# Side-chain swaps in a minibinder against a plant leucine-rich repeat protein

A site made mostly of loops poses a mixed chemical problem: a binder must cover nonpolar side chains, pair with exposed backbone groups and accommodate scattered charges. The target here was a rosid protein containing a plant-type leucine-rich repeat N-terminal domain, and the binder was a 94-residue miniprotein. All structures and binding effects described here were computed, not measured.

Target sequence: MVTSSTLSNAGDALNKLHANLLDPYGVLQSWDPTLVNPCTWFHVTCNNDNSVIRVDLGNAALSGQLVPQLGQLKNLQYLELYGNNISGPIPSDIGNLTNLVSLDLYLNNFTGPIPDSLGRLTKLRFLYE

Starting binder sequence: MNEEKLKKKDKKFLKDAEKLAKKYKKDQMKEFFKELKKLVKKYGYKANFLLTGDNSSILLSVAPEKDKYILVAFDVKDDKIVKDLINAYEIEEE

Structure prediction before any mutation:
Amino acid sequence: MVTSSTLSNAGDALNKLHANLLDPYGVLQSWDPTLVNPCTWFHVTCNNDNSVIRVDLGNAALSGQLVPQLGQLKNLQYLELYGNNISGPIPSDIGNLTNLVSLDLYLNNFTGPIPDSLGRLTKLRFLYE
Amino acid sequence: MNEEKLKKKDKKFLKDAEKLAKKYKKDQMKEFFKELKKLVKKYGYKANFLLTGDNSSILLSVAPEKDKYILVAFDVKDDKIVKDLINAYEIEEE
Repeated sequence: MVTSSTLSNAGDALNKLHANLLDPYGVLQSWDPTLVNPCTWFHVTCNNDNSVIRVDLGNAALSGQLVPQLGQLKNLQYLELYGNNISGPIPSDIGNLTNLVSLDLYLNNFTGPIPDSLGRLTKLRFLYE
Repeated sequence: MNEEKLKKKDKKFLKDAEKLAKKYKKDQMKEFFKELKKLVKKYGYKANFLLTGDNSSILLSVAPEKDKYILVAFDVKDDKIVKDLINAYEIEEE
């Protein structure tokens, strides 16, 4: 009864993403908003301090659009969304993810323009292939 | 960010890419993209490309050296393809 108000900021952001995506294969079915800790969710990886550092959703047949709340994942290092049917703009809020090392958005249906805020991502290292 | 703080090869690449982009109109982004890939290969870069689904933008990430990255966009503005250097490494000052 009490614990729903204690969901982490990261859990709230990922729940908003889940609500905005269409997930026909149930890749996100473990993303349970009643759980206090998103670190138990499949495709979510946390560090030892229970901060989300990876979201791995490549080739998952997801569609719909990203959400600005992704910018709340302040410790995120890897955002892998390649090979889906995600549409709409790339949210400028992704520029808030200043610890991001890898951002893979290719093979989707995003629209332009490319947000200038990506220039804030000084740690970004693209993996090629 | 100013391109002047890049190594000479990388500055020349960005100038060549901008010159290439000027040859194309907004409805020729796919044709530009093909030639841009050839230019990247000519320079020997490891690179990732994102062409948006509406063909209005390319995000190009190149790694001229280990831990040195250039992030550049090509967006449609006013019927033209326009280069925007989003982020890049800087040569250390002496």

In the starting model, the binder laid four strands and a loop across the target, mainly from Leu105 to Tyr128. Each step made one or more swaps in the working design, the best binder up to that point, and was judged against it.

## The face of the binder's sheet

Step 1 combined Leu50Phe with Ala73Glu and came out far behind in the prediction. Binder Leu50 had rested against target Leu105 and Tyr106, and Ala73 against target Ile114, but the variant could not be placed reliably. A carboxylate beside Ile114 may have been costly to bury, or the ring too bulky. The starting sequence remained the working design.

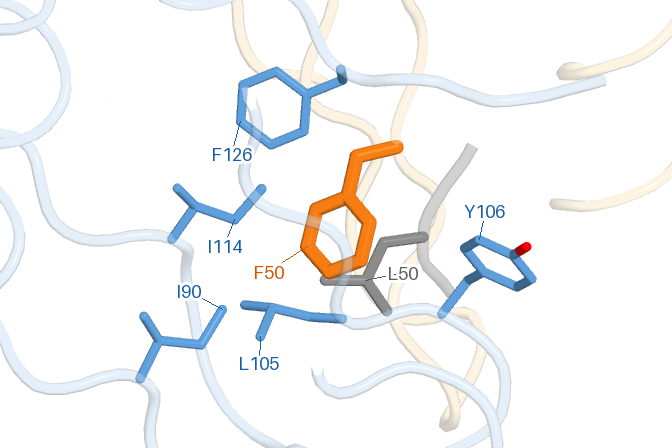
Leu50Phe near target Leu105 and Tyr106, with the old side chain in gray, the new one in orange and target residues in blue. In every panel, a dashed line is a polar contact in that particular model; the text follows the consensus of the predictions, so the two can differ.

Ala47Leu, Leu59Phe and Asn87Phe, made together in step 2, also came out far behind, with no dependable binding geometry. Ala47 had only grazed target Tyr128, Leu59 had lain against target Ile114, and Asn87 had hydrogen-bonded to the backbone of target Gly119. Phenylalanine's side chain cannot make such a bond, and all three swaps added bulk, so several causes were plausible.

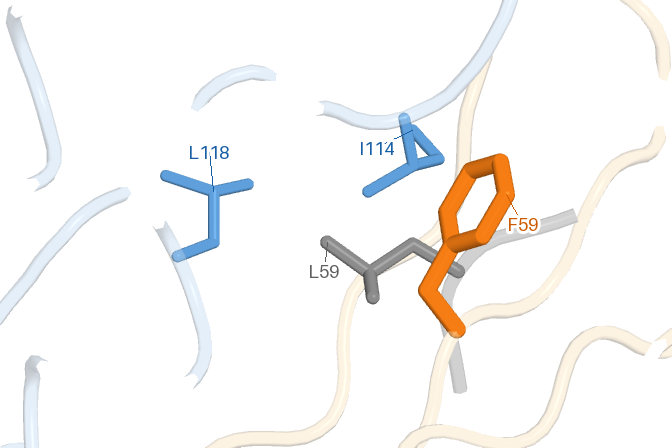
Leu59Phe beside target Ile114 and Leu118.

In step 3, the prediction put Ala47Val with Asp84Glu far behind. Both swaps looked modest: one enlarged a residue at the margin of target Tyr128, and the other kept a negative charge at a position close to target Asp116. The variant's placement was nevertheless uncertain, and the earlier contacts did not explain so large a loss.

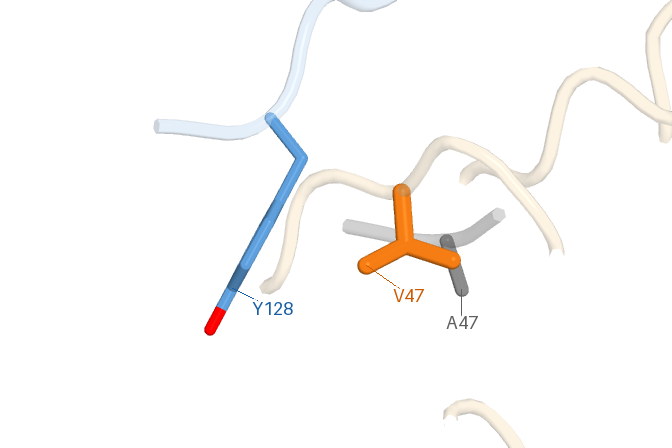
Ala47Val beside target Tyr128.

Tyr69Trp alone came out far behind in step 4. On strand 3, the tyrosine had packed against target Arg125, whereas tryptophan yielded no convincing complex. Both rings can lie against arginine, so the indole's greater width or the missing hydroxyl may have been responsible. The working design was still unchanged.

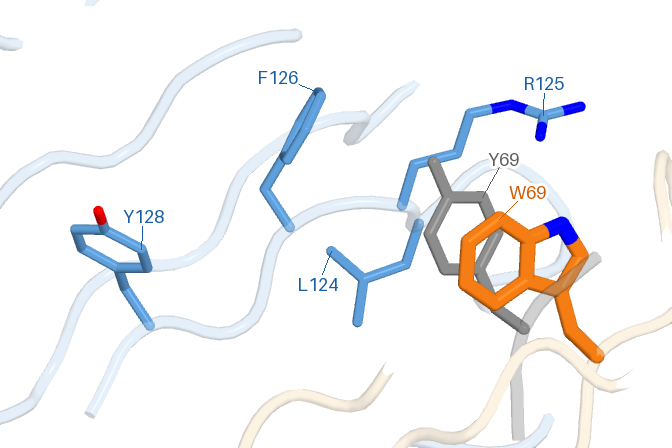
Tyr69Trp among target Leu124, Arg125, Phe126 and Tyr128.

## The flanking strands and their neighbors

Step 5 made Tyr89Trp on strand 4, which came out ahead in the prediction and entered the working design. The tyrosine had made no consistent target contact. Tryptophan hydrogen-bonded to the backbone at target Thr122 and Leu124 and packed against Thr122 and Phe126. An indole offers a broad nonpolar face and an NH donor, which probably suited this mixture of side chains and exposed backbone. Binder Ile91 also reached target Arg125, and binder Leu71 replaced Ile86 against target Leu118.

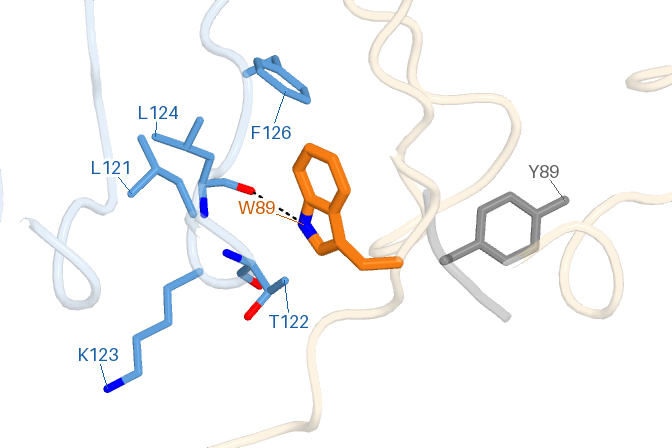
Tyr89Trp beside target residues Leu121 to Leu124 and Phe126.

Lys46Arg with Asn48Lys came out about level in step 6 and was not kept. In the working design, neither strand 1 residue had held the target firmly. Arg46 now leaned on target Tyr128, and Lys48 formed a salt bridge with target Asp104. Exposed ion pairs compete with water, which may explain why the added contacts brought no predicted gain.

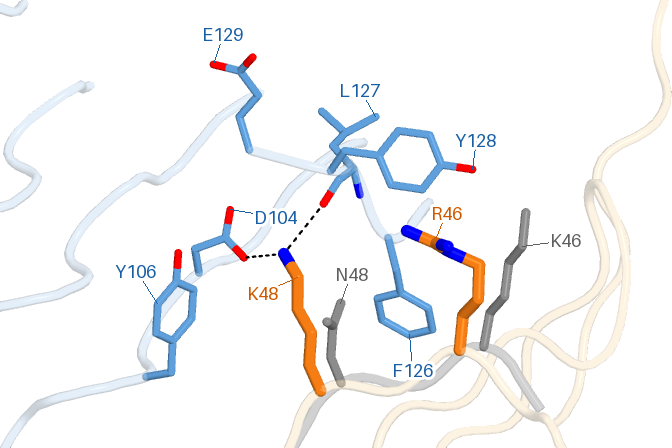
Asn48Lys and Lys46Arg near target Asp104, Tyr106 and Tyr128.

The prediction placed step 7, Asp75Asn with Ile86Leu, ahead, and both swaps were carried forward. Asn75 kept the aspartate's contact with target Pro113 and its hydrogen bond to the target Ile114 backbone, and added packing against Ile114. Leu86 touched target Asp116, as isoleucine had. Binder Ser57 gained a bond to the target Gly112 backbone and contact with Pro113, while binder Thr52 lost target Thr111. A neutral amide may have suited this largely nonpolar patch better than a carboxylate, although the two swaps were not separated.

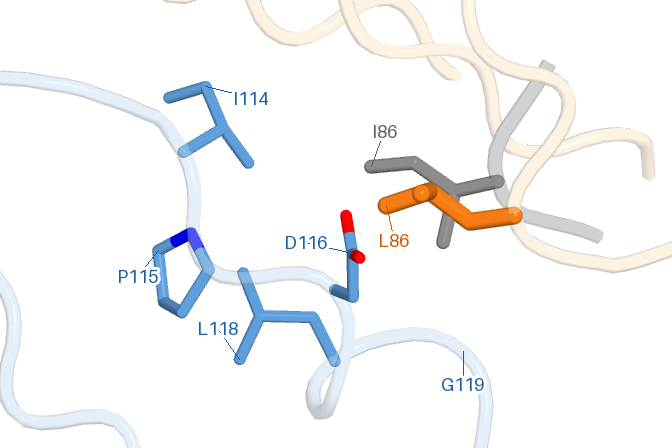
Ile86Leu near target Ile114, Asp116 and Leu118.

## The central strands and the target's aromatic end

Step 8 introduced Asp54Asn, Ser61Leu and Ala73Phe, and came out far behind. The binder shifted on the target. Residue 54 moved from target Thr111 and Gly112 to Asn109. Leu61 packed against target Leu124, Arg125 and Phe126 but lacked the serine's hydrogen bonds to Tyr128, and Phe73 spread from target Ile114 onto Asp116 and Leu118.

Binder Leu50 gained backbone bonds to target Leu105 and Tyr106, but binder Gly53 lost its backbone bond to target Phe110, and binder Leu71 left target Leu118. The larger side chains may have pushed the sheet out of its earlier fit.

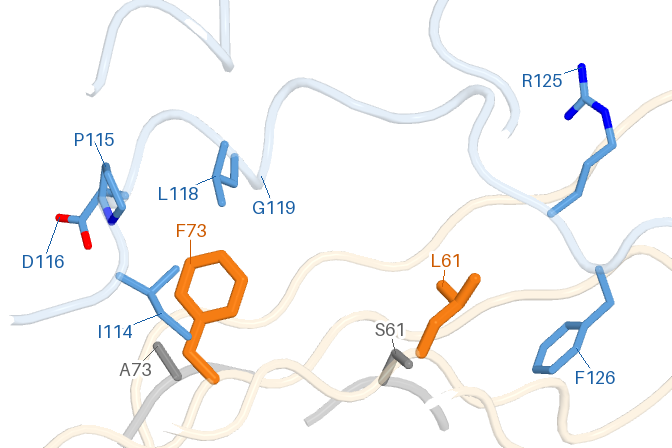
Ser61Leu and Ala73Phe with target Ile114, Asp116, Leu118, Arg125 and Phe126.

Asn48Lys, this time alone, came out far behind in step 9. Asn48 had been packing against target Tyr128, and the lysine variant found no trustworthy position. The same swap had been tolerated in step 6, alongside Arg46 and before the swaps at 75 and 86. Its effect therefore appeared to depend on context, in a way the contacts did not explain.

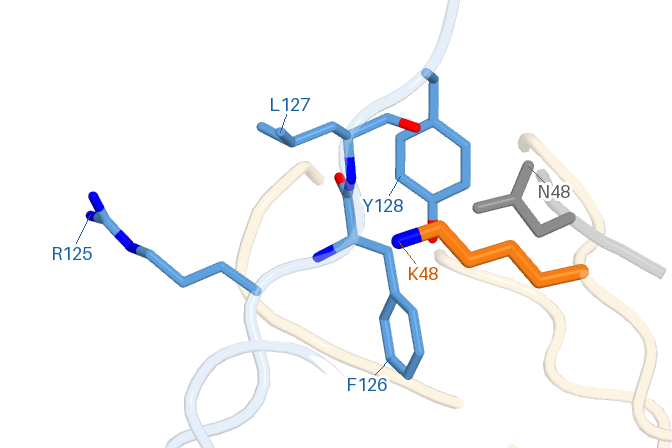
Asn48Lys laid onto the earlier design's pose, near target Phe126, Leu127 and Tyr128.

For Ser61Met with Trp89Tyr, in step 10, the prediction was essentially unchanged, so the working design kept serine and tryptophan. Tyr89 lost the tryptophan's steady contacts, binder Ile91 left target Lys123 and Arg125, and binder Leu71 left target Phe126. Met61 traded the hydrogen bonds to target Tyr128 for packing against Leu124, Arg125 and Phe126. Its flexible chain may have compensated by covering some of the surface that tryptophan had covered.

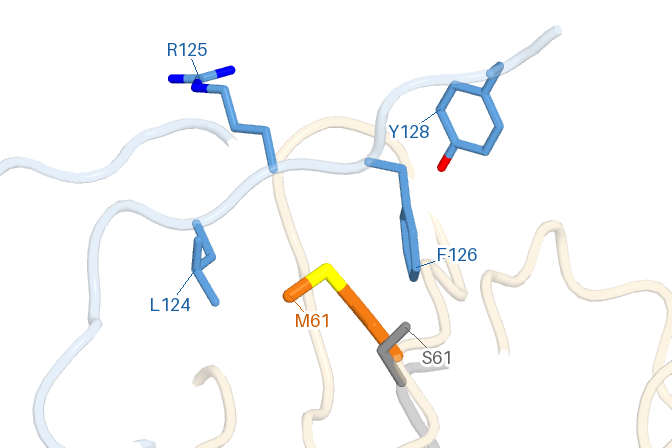
Ser61Met among target Leu124, Arg125, Phe126 and Tyr128.

Step 11 made Lys46Arg alone, which came out level and was set aside. Lysine had touched target Tyr128, while arginine kept no steady contact, suggesting that this interaction contributed little.

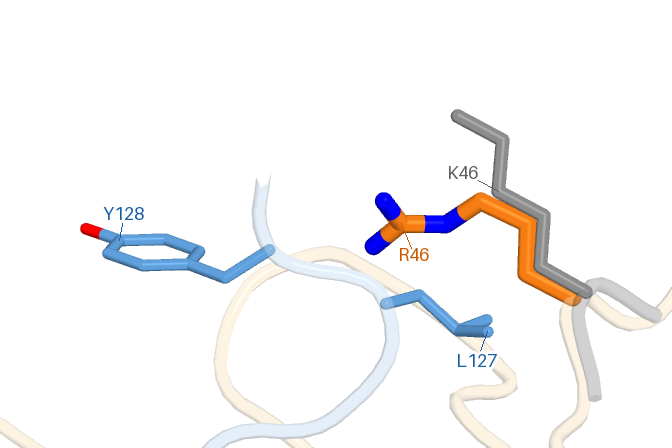
Lys46Arg near target Leu127 and Tyr128.

The pair Asn48Met and Ser57Ala fell far behind in the prediction for step 12, and no reliable complex emerged. Asn48 had touched target Tyr128. Ser57 had packed against target Pro113 and Ile114 and bonded to the Gly112 backbone. Alanine lacks a hydroxyl for that bond, but the longer methionine could equally have been at fault.

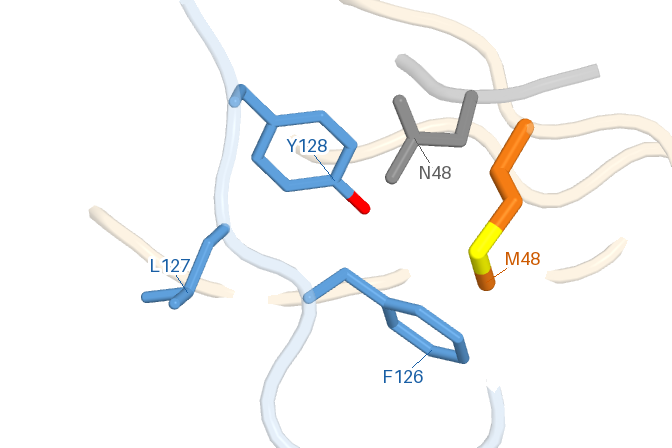
Asn48Met laid onto the earlier design's pose, near target Phe126, Leu127 and Tyr128.

With Lys46Gly, step 13 came out neither ahead nor behind, and lysine was retained. Removing the side chain left only a glancing contact with target Tyr128. The similar results for lysine, arginine and glycine implied that neither length nor charge mattered much here.

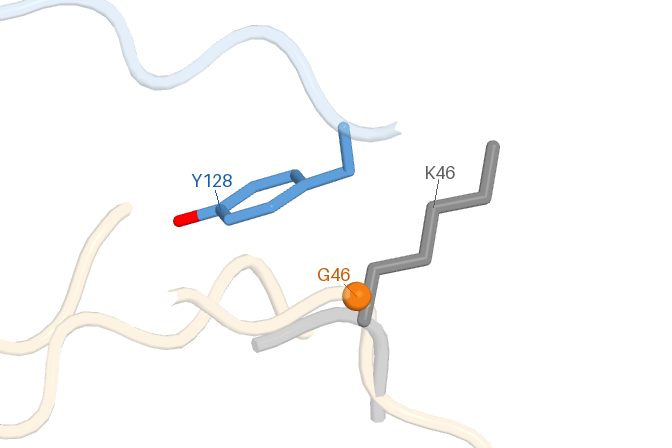
Lys46Gly beside target Tyr128.

## The Ile114 patch and the surrounding scaffold

Step 14 brought in Leu50Arg, Ser57Asp and Leu59Arg and came out far behind, with the binder's position unresolved. Leu50 had brushed target Ile90, Leu105 and Tyr106, while Ser57 and Leu59 had both covered target Ile114. Placing three charges against mostly nonpolar surface probably carried a heavy cost in lost hydration.

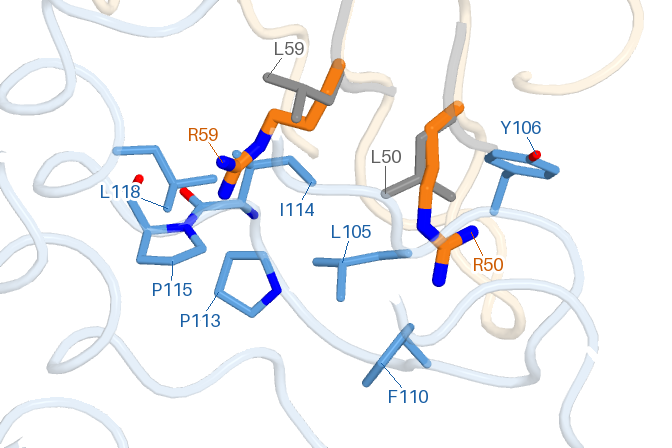
Leu50Arg and Leu59Arg laid onto the earlier design's pose, with target Leu105, Tyr106, Phe110 and Ile114.

Phe33Ala, Tyr45Phe and Phe49Pro together came out ahead in step 15, and all three joined the working design. They lay in the binder's second helix, a loop and strand 1, respectively, and none made steady target contact before or after. The only contact change was that binder Ser57 left target Pro113, which did not explain the gain. An effect on the binder's own shape was possible but could not be assigned to one swap.

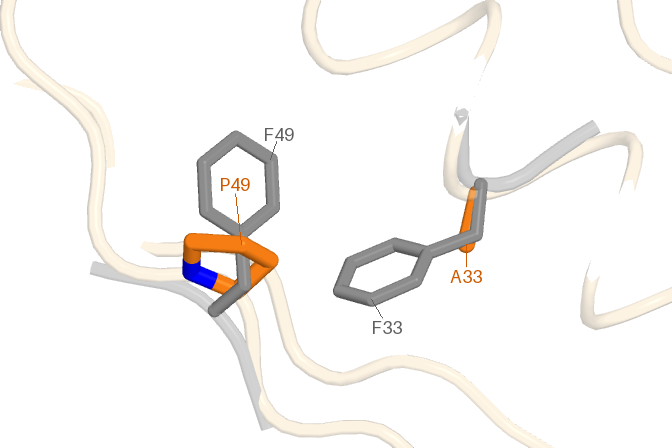
Phe49Pro and Phe33Ala, with no target residue close enough to be drawn.

In step 16, Leu59Arg, Leu71Ile and Leu86Val came out far behind and gave no credible pose. The three leucines had contacted the target at Ile114, at Leu118 and Phe126, and at Asp116, respectively. Arginine beside Ile114 was a plausible cause, as in step 14, although the two beta-branched replacements could also have disturbed the packing.

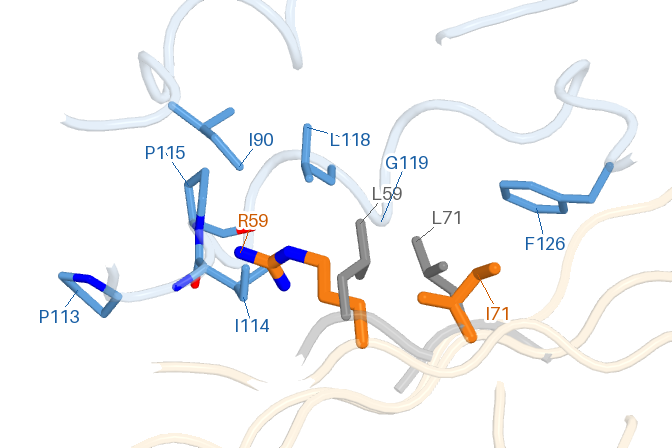
Leu59Arg and Leu71Ile laid onto the earlier design's pose, with target Ile114, Leu118 and Phe126.

Asn75Pro with Trp89Lys, in step 17, ended far behind in the prediction. Pro75 lost the packing on target Pro113 and Ile114 and the bond to the Ile114 backbone. Lys89 merely brushed target Thr122, where tryptophan had engaged Thr122, Leu124 and Phe126. The binder shifted, and its Ala63 and Tyr69 lost contacts with target Arg125, Phe126 and Tyr128. Removing two anchors at once probably loosened the interface, and proline may also have distorted strand 3.

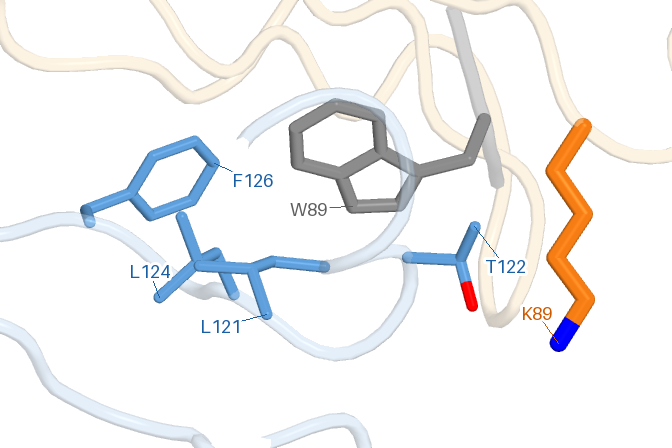
Trp89Lys near target Leu121, Thr122, Leu124 and Phe126.

## The complete interface

The best design overall was the one from step 15, carrying Phe33Ala, Tyr45Phe, Phe49Pro, Asp75Asn, Ile86Leu and Tyr89Trp. It came out far ahead of the starting binder in the prediction, and its interface was modelled with confidence.

Final binder sequence: MNEEKLKKKDKKFLKDAEKLAKKYKKDQMKEFAKELKKLVKKYGFKANPLLTGDNSSILLSVAPEKDKYILVAFNVKDDKIVKDLLNAWEIEEE

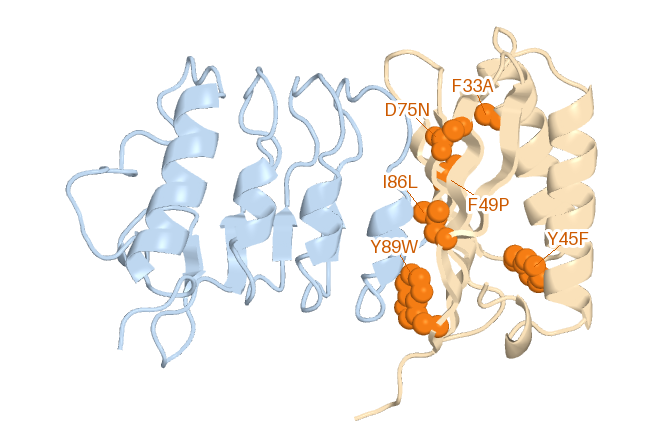
The whole final complex, with the target in pale blue, the binder in pale orange and side chains that differ from the start as orange spheres.

The predictions favored a binder that covered the target's nonpolar residues while bonding to its exposed backbone. Around target Ile114, that meant compact, uncharged residues: Ser57, Leu59, Ala73 and Asn75. Binder Leu50 covered target Leu105 and Tyr106, and binder Leu71 spanned target Leu118 and Phe126. Backbone groups of target Phe110, Gly112 and Gly119 were met by the binder's loop from Gly53 to Ser56 and by its Asn87.

At the target's aromatic end, the predictions favored tryptophan at binder position 89 and tyrosine at 69, the clearest single-swap findings, although tyrosine at 89 held level when paired with Met61. Asparagine was the safer choice at 48, binder Asp67 formed a salt bridge with target Arg125, and position 46 was permissive.

The swaps to avoid, by these predictions, were Tyr69Trp, Asn48Lys on its own, and added charge or bulk around target Ile114. That last caution rested on combined swaps, so it applied to the patch more securely than to any single position.